# An antibody Fv against archaeal translation initiation factor 1A

The target was translation initiation factor 1A from Thermoprotei: MSKKEEGSRNEFPRPDESSVVCVVEKILGGDHFIAKCSDGKKRLTRIPGRLRRKMWIKERDVVLVAPWDMQSDTKADLLYKYSNNEVRKLVQEKLIPPELLEGA

The starting Fv had these heavy and light variable domains: VH: QVQLVQSGAEVKKPGASVKVSCKASGYTFTSYVIHWVRQAPGQGLEWMGWINPYNLNTNYAQKVQGRVTMTADTSTSTAYMDLRSLRSDDTAVYYCARQDPFNGITVWGQGTTVTVSS VL: DIVMTQTPLSLSVTPGQPASISCKSSQSVLLRNLFDLLYWYLQKPGQPPQLLIYEGSNRFSGVPDRFSGSGSGTDFTLKISRVEAEDVGIYYCMQNLKDPVTFGQGTKVEIK

Predicted structure:
């Protein structure tokens, strides 16, 4: 098979049991932001040092976050920032509700 | 080539059930949502629901909620739609169709005619 | 639910003449101010629907350039610049932004 098989899930990360899709609600200082997540929770989210110079996070960005093991309802680490095309795929794959993106 | 092949026509009596199969080929079955859409004779298209074979989540149209079950067998790349307590107004052609993330609902099965009559 | 309203419901067209079909949605189908999740289908007699236009204005692969889509948000138009005999069938608009997925009533196009 020389052709790429249509529908590969390896193009960009999807949410799983340990990660959740969120929208950036408010940028805070100190490499932190408030995330409104698809599970209905708001989390103080940290931008890890390895991502800080590689990702510019702004309000209404769609992101993948990893809730912490402790305080998982209120705290998370940033994993990935989605492009607009990737957000479209997430909606079309029924992995996030479009209501999460209202106003975005 | 991407293809959806459905099971054959069914004739049922009111109160019976029908289970339509939709065999997928030519793509990674678990990567795409499958919709079920029906069309009564001389009528428009009516969405019935979808199943995501990735996580087996479903969502059903309110009109058929409680009477329909959509399932998927990832080992055979086959989706199923089971409609119970059939009524005469369930007489229709039933389509399965694959959701493409960019192009919308693009690949349709050939359709399965279900006739419900006394 | 997002209601899709097509006009007209029936068209009789002399071969080679243009045709225009309107689709209005009860709510915007625009995702993130970028992507209209609005689709046009042709269902020829005895066949499943086939995609013509995706995301409001993009022709699907293999669709002749006499088909064009326009509009955004709530108001969409499909145009056929010169109707041919093979264009006969029922045209549907569809939105896929929110469940339930909804179709317009259909526009039957025939040659007179």
């Amino acid at each position: 098979m020389s052709k790429k098989e249509e529908g590969s899930r390896n193009e960009f990360p999807r949410p799983d049991e340990s990660s959740v899709v969120c929208v950036v609600e408010k940028i805070l200082g100190g490499d932190h932001f408030i995330a409104k997540c698809s599970d209905g929770k708001k989390r103080l989210t940290r931008i890890p040092g390895r991502l800080r110079r590689k990702m510019w996070i702004k309000e209404r960005d769609v992101v993948l976050v990893a809730p912490w093991d402790m305080q998982s309802d209120t705290k998370a680490d940033l994993l990935y920032k989605y492009s607009n095309n990737e957000v479209r795929k997430l909606v079309q794959e029924k992995l996030i509700p479009p209501e999460l993106l209202e106003g975005a | 080539q991407v293809q959806l092949v459905q099971s054959g026509a069914e004739v049922k009596k009111p109160g019976a059930s029908v289970k339509v199969s939709c065999k997928a080929s030519g793509y990674t079955f678990t990567s795409y949502v499958i919709h079920w859409v029906r069309q009564a004779p001389g009528q428009g298209l009516e969405w019935m629901g979808w199943i995501n074979p990735y996580n087996l989540n479903t969502n059903y149209a309110q009109k058929v909620q409680g009477r329909v079950t959509m399932t998927a067998d990832t080992s055979t790349s086959t989706a199923y739609m089971d409609l119970r307590s059939l009524r005469s107004d369930d007489t229709a052609v039933y389509y399965c169709a694959r959701q493409d993330p960019f192009n919308g609902i693009t690949v349709w099965g050939q359709g399965t005619t279900v006739t419900v009559s006394s | 639910d997002i209601v899709m309203t097509q006009t007209p419901l029936s068209l009789s067209v002399t071969p080679g003449q243009p045709a225009s079909i309107s689709c209005k949605s009860s709510q915007s189908v625009l995702l993130r101010n970028l992507f209209d999740l609005l689709y046009w289908y042709l269902q020829k007699p005895g066949q499943p629907p086939q995609l013509l236009i995706y995301e409001g204005s993009n022709r699907f692969s293999g669709v002749p350039d006499r088909f064009s889509g326009s509009g955004s948000g709530t108001d969409f138009t499909l145009k056929i610049s010169r109707v041919e005999a093979e264009d006969v069938g029922i045209y549907y608009c569809m939105q896929n932004l929110k469940d339930p997925v909804t179709f317009g009533q259909g526009t039957k196009v025939e040659i007179k």

The site centred on a largely helical stretch of the target, from Asn84 to Glu102. Its surface ran from a basic patch at Arg88 and Lys89, past Gln92 and Lys94, to Pro98 and the acidic pair Glu99 and Glu102. In the starting complex, the heavy chain also reached the target's N-terminal segment around Glu6.

Nothing was measured in a lab: the structures and the effect of every mutation were computed predictions. Each mutant was built on the current lead, the best design up to that point, and compared with it. Antibody residues are marked heavy or light and are numbered sequentially along each chain.

## CDR-L3 and the target's N-terminal segment

With light N96R, predicted binding was sharply reduced. Light Asn96, in CDR-L3, had made a hydrogen bond to target Gln92. The mutant could not be placed reliably on the target, so there were no arginine contacts to inspect. A long, charged side chain may simply not have fitted where a small amide had served. The starting design remained the lead.

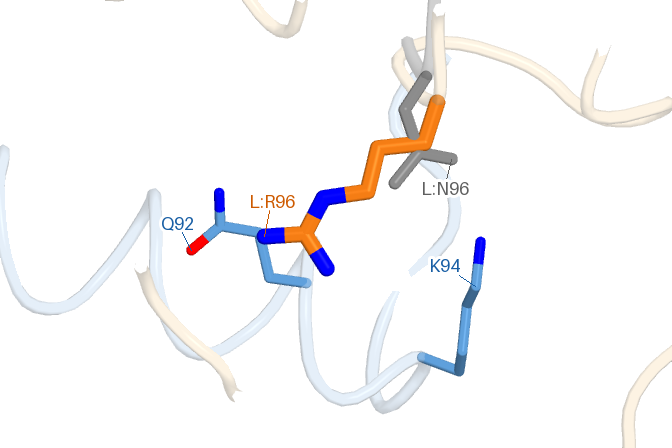
Light N96R beside target Gln92 and Lys94, with the old side chain in gray, the new one in orange and the target's residues in blue. Throughout, dashed lines are the polar contacts of just the one model drawn; the text goes by what most predictions agree on, which may be fewer bonds.

Heavy Y27W and light K98Y were made together, and predicted affinity was higher. In CDR-H1, heavy Tyr27 had only grazed target Glu5 and Glu6, whereas the tryptophan lay against Glu6. In CDR-L3, light Lys98 had formed a salt bridge with target Glu102. The tyrosine replaced that with a hydrogen bond and spread its ring over target Pro98, Glu99 and Glu102. Next door, light Leu97 also settled against Pro98, while light Arg32 lost contact with target Val87. This mutant alone could not show which mutation mattered, and both were carried forward in the new lead.

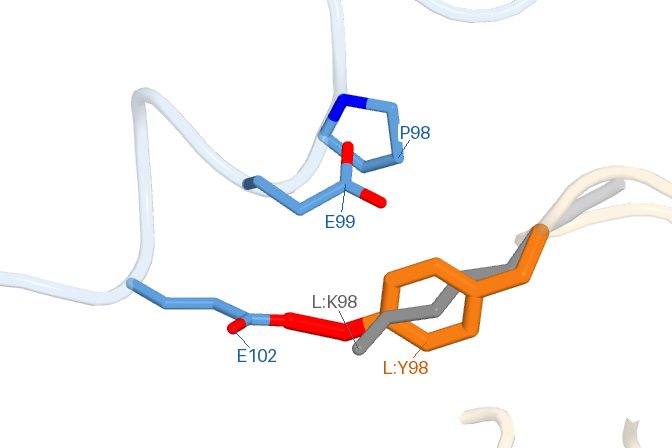
Light K98Y with target Pro98, Glu99 and Glu102.

The light Y98R mutant was predicted to bind worse and was set aside. Arginine looked a natural partner for this acidic corner, and it did form salt bridges with target Glu99 and Glu102. However, target Pro98 lost its contacts with both the tyrosine ring and light Leu97. New contacts from heavy Phe102 to target Asn85 and from light Arg32 to target Val87 did not compensate. Covering the proline was probably worth more than pairing charges, since exposed salt bridges must compete with water.

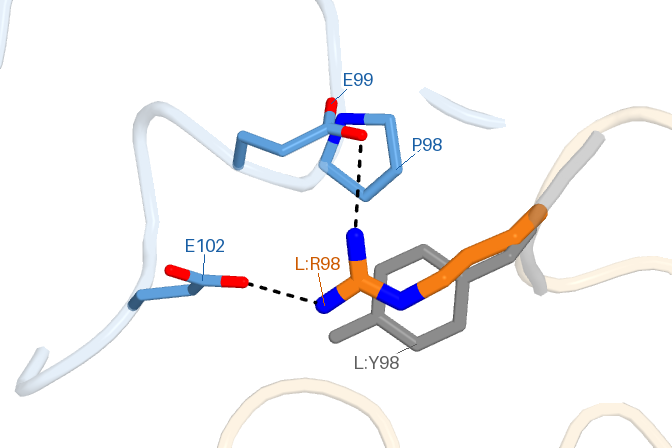
Light Y98R with target Pro98, Glu99 and Glu102.

Heavy W27Y, which restored the original residue, left predicted binding about the same. This time the tyrosine rested against target Glu6 much as the tryptophan had. Because the mutant differed from the start only by light K98Y, it pointed to that mutation as the source of the earlier gain. The current lead kept heavy Trp27.

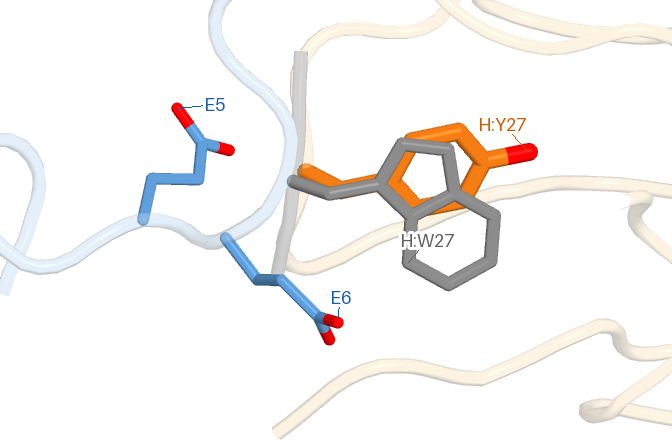
Heavy W27Y near target Glu5 and Glu6.

Predicted binding was essentially unchanged by heavy R98S, at the base of CDR-H3. Heavy Arg98 had made a salt bridge with target Glu6, and the serine found no lasting partner. Heavy Trp27 also let go of Glu6, and heavy Tyr32 of target Gly7, while heavy Gln99 gained a hydrogen bond to the backbone of target Gln92. That so much contact could go at no evident cost suggested that the N-terminal segment contributed little. The mutation was not kept.

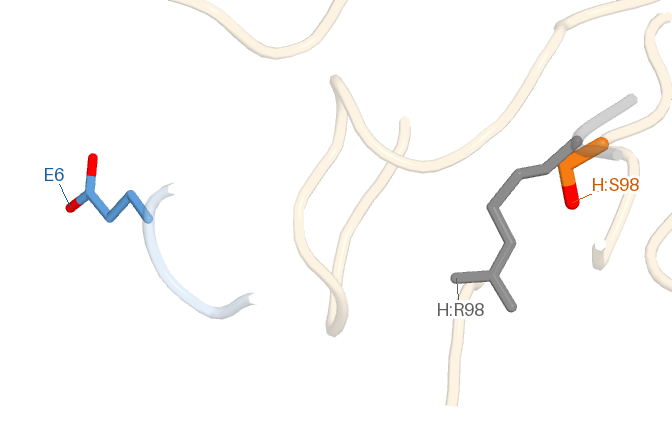
Heavy R98S with target Glu6.

## Around Arg88 and Gln92, and out to the rim

Combining light F35L with light Y98R gave a much lower predicted affinity. In the lead, light Phe35 of CDR-L1 lay against target Asn84 and Arg88, and light Tyr98 covered the patch at target Pro98. No trustworthy arrangement of the mutant complex emerged. Since light Y98R alone had been less damaging, the leucine probably added to the loss, perhaps because it could not offer Arg88 a flat aromatic face. Light F35L was never tested alone, and the pair was dropped.

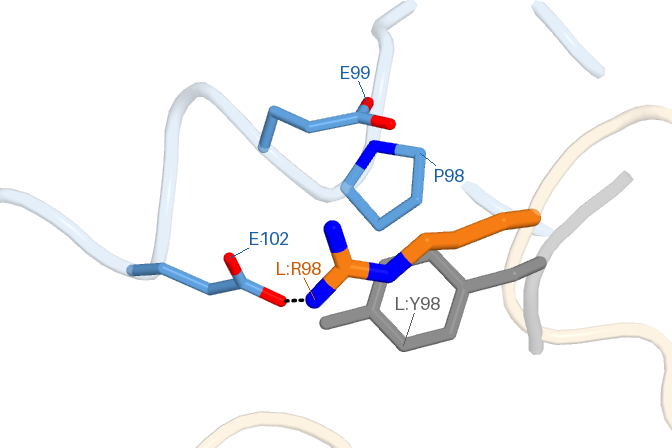
Light Y98R, one mutation of the pair, with target Pro98, Glu99 and Glu102.

Heavy Q99V made no appreciable difference to predicted binding. Heavy Gln99 in CDR-H3 had leaned on target Gln92, which the shorter valine scarcely reached. A few other contacts slipped, including that of heavy Pro101 with target Glu93, while light Arg32 regained target Val87. The glutamine side chain therefore seemed dispensable despite its central position, but valine offered no advantage and the lead stayed as it was.

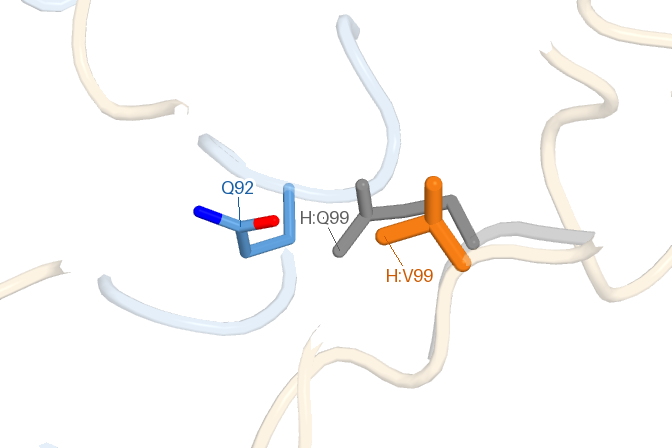
Heavy Q99V with target Gln92.

The heavy G26S mutant was predicted to bind about as well as the current lead. Heavy Gly26 had just brushed target Glu6, and the serine made equally slight contact with Glu5. This edge of CDR-H1 apparently had room for a small side chain but little use for one, and the glycine stayed.

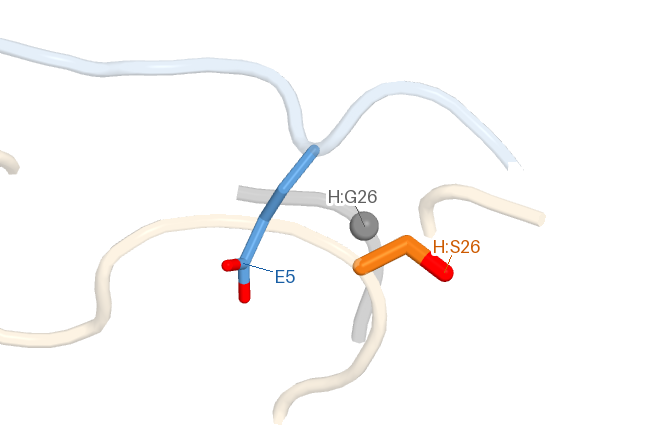
Heavy G26S near target Glu5.

With heavy W27R and light E55D together, predicted affinity held steady. The arginine gave up the tryptophan's contact with target Glu6 and made no stable one of its own. In CDR-L2, light Glu55 had both lain against target Arg88 and formed a salt bridge with it, and the shorter aspartate retained only the bridge. Heavy Gln99, Pro101 and Phe102 gained backbone-mediated hydrogen bonds with the target helix, while light Leu31 lost target Val91 and heavy Tyr54 lost its bond to the backbone of target Pro15. Either acid seemed able to serve Arg88, at least in this pairing. Neither mutation was carried forward.

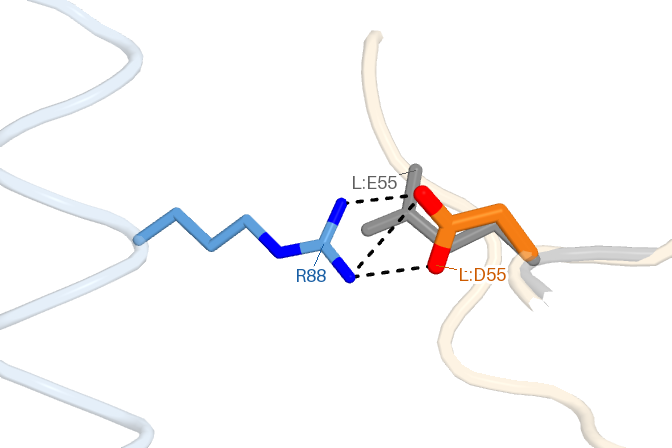
Light E55D with target Arg88.

Light Y98D greatly reduced predicted binding and was rejected. It removed the ring that had covered target Pro98, and the resulting complex was too uncertain to read. A carboxylate here would probably have been repelled by target Glu99 and Glu102. That fitted the whole series at this position: tyrosine did best, the basic residues lysine and arginine did less well, and the acid did worst.

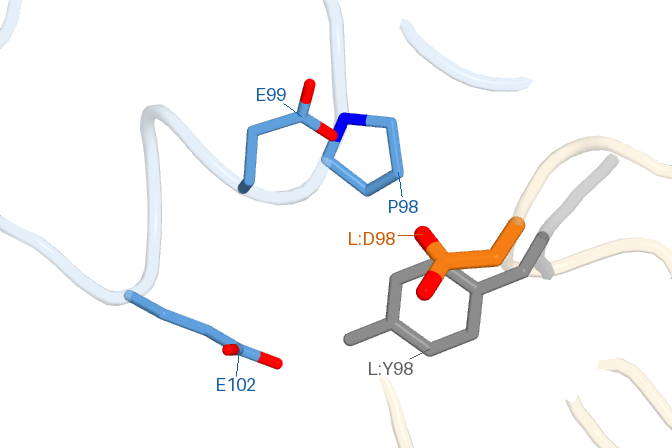
Light Y98D with target Pro98, Glu99 and Glu102.

After heavy L56G, in CDR-H2, predicted binding was unchanged. Neither the leucine nor the glycine made any persistent contact with the target, and the loop apparently tolerated the extra backbone freedom of glycine. The current lead retained the leucine.

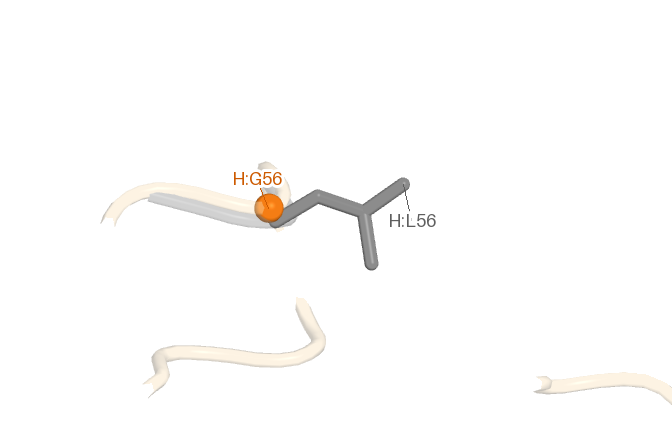
Heavy L56G, with no target residue close enough to be drawn.

## CDR-H3 and CDR-L3 along the helix

Heavy F102D improved predicted binding. Heavy Phe102 in CDR-H3 had rested against target Arg88 and Lys89, and the aspartate formed salt bridges with both. Light Glu55 lost its close packing with Arg88 but kept its own salt bridge. A carboxylate serving two adjacent positive charges seemed to suit this patch better than a ring did. The contrast with light position 98 was instructive, for there the ring had a nonpolar proline to cover, whereas here both partners were charged. This mutant became the current lead.

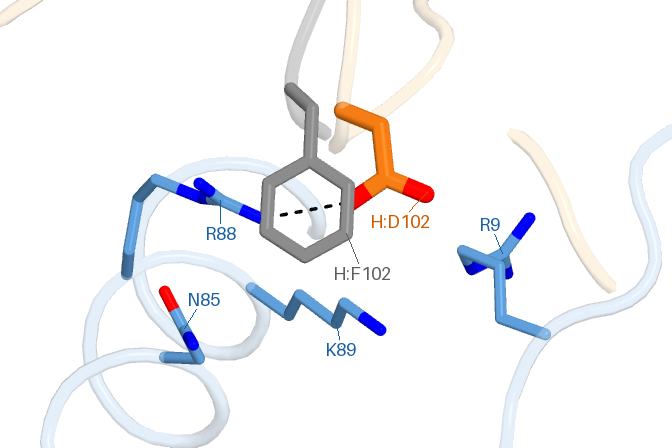
Heavy F102D with target Arg9, Asn85, Arg88 and Lys89.

Predicted affinity was lower when light N96Y and light L97S were introduced together. Light Asn96 had made a backbone-mediated hydrogen bond with target Gln92. The tyrosine bonded to that residue's backbone and pressed against both Gln92 and Lys94. Light Leu97 had sat against target Pro98, but the serine hardly reached it or Val91. CDR-H3 contacts shifted too: heavy Pro101 traded its contact with target Lys89 for backbone hydrogen bonds, and heavy Arg98 lost target Glu6. Either added bulk at light 96 or lost hydrophobic contact at light 97 could have been responsible, and both mutations were discarded.

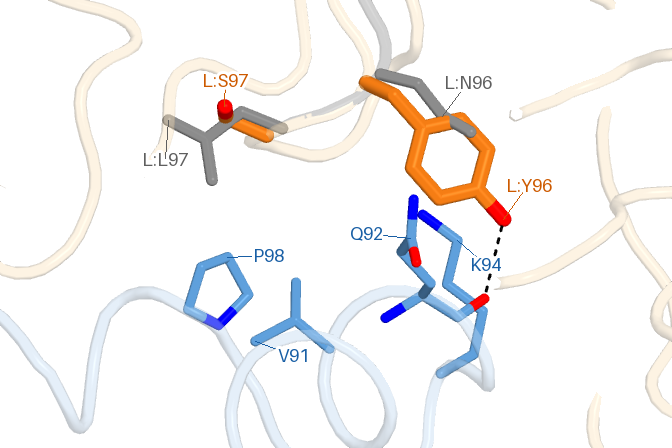
Light N96Y and L97S with target Val91, Gln92, Lys94 and Pro98.

## The flanks at Leu95 and Asn84

The mutant carrying heavy G26K and heavy N55W was predicted to bind worse. The lysine made no lasting contact, where the glycine had skimmed target Glu6. Heavy Asn55 in CDR-H2 had been at the margin of target Leu95, and the tryptophan reached instead to target Asp16 and Glu17. Its neighbour, heavy Tyr54, lost both its contact with Leu95 and its hydrogen bond to the backbone of target Pro15. The large ring may have disturbed the loop, though a cost from the lysine could not be excluded. Neither was kept.

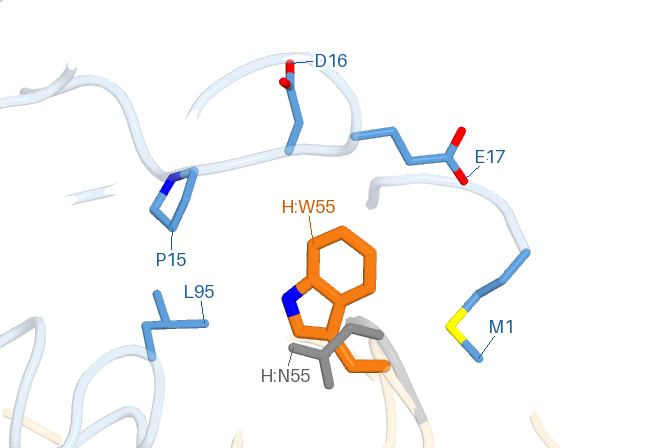
Heavy N55W with target Pro15, Asp16, Glu17 and Leu95.

With light L34E, the Fv was predicted to bind better. Light Leu34 in CDR-L1 had presented a nonpolar surface to target Asn84, whereas the glutamate formed a hydrogen bond with it. Light Arg32 left target Leu101 and also engaged Asn84, lying against it and adding a hydrogen bond. Farther off, heavy Gln99 bonded to the backbone of target Gln92. The gain plausibly came from giving the Asn84 amide polar partners, and the mutation joined the current lead.

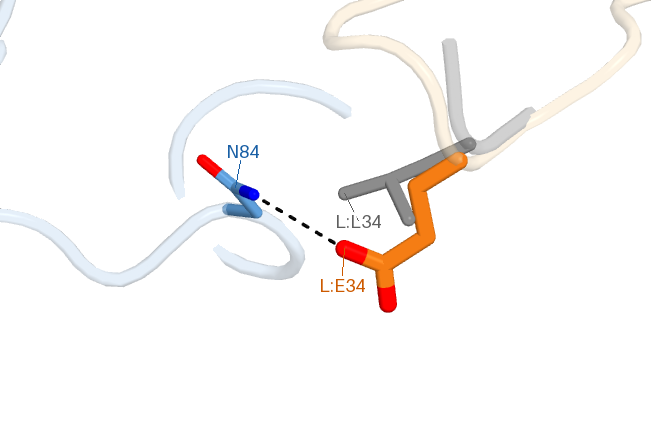
Light L34E with target Asn84.

Heavy Y54F left predicted affinity about where it was. The phenylalanine preserved the tyrosine's contact with target Leu95 and added one with target Arg9. The hydroxyl thus seemed unnecessary in this background, but removing it brought no clear benefit, so the tyrosine stayed.

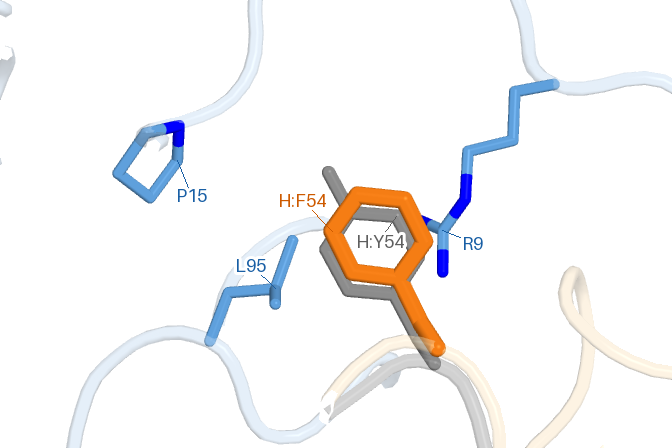
Heavy Y54F with target Arg9, Pro15 and Leu95.

## The whole interface

The best design of the series carried heavy Y27W and F102D with light L34E and K98Y. It was predicted to bind far better than the start, and its interface was modelled with confidence.

Its sequences were: VH: QVQLVQSGAEVKKPGASVKVSCKASGWTFTSYVIHWVRQAPGQGLEWMGWINPYNLNTNYAQKVQGRVTMTADTSTSTAYMDLRSLRSDDTAVYYCARQDPDNGITVWGQGTTVTVSS VL: DIVMTQTPLSLSVTPGQPASISCKSSQSVLLRNEFDLLYWYLQKPGQPPQLLIYEGSNRFSGVPDRFSGSGSGTDFTLKISRVEAEDVGIYYCMQNLYDPVTFGQGTKVEIK

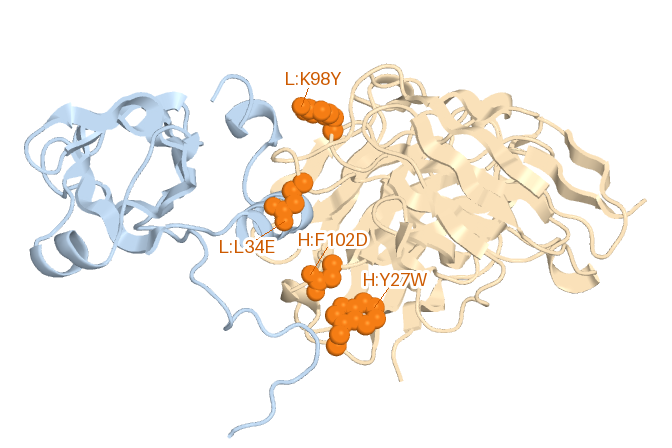
The whole final complex, with the target in pale blue, the Fv in pale orange and the side chains that differ from the start as orange spheres.

The predictions favored a binder that matched the target's helical stretch patch by patch. The clearest preferences were an acid at heavy 102 for target Arg88 and Lys89, a hydrogen-bonding glutamate at light 34 for target Asn84, and a tyrosine at light 98 over target Pro98 and Glu99. With less direct support, they favored an aromatic ring at light 35 and an acid at light 55 around Arg88, a small polar residue at light 96 near Gln92, and a hydrophobic one at light 97 against Pro98.

Other contacts in the final model were never varied, so their worth remained unknown. Light Tyr39 bonded to target Gln92, and heavy Asn52 to the backbone of target Glu93. Heavy Val33, heavy Trp50 and light Asp99 surrounded target Lys94, while light Leu31, light Arg32 and heavy Pro101 lined the helix.

The predictions disfavored arginine at light 96 and charge at light 98, above all negative charge, and they gave reason for caution with bulky residues at light 96 and heavy 55. They offered little reward for holding the target's N-terminal segment, with which the final design kept no steady contact.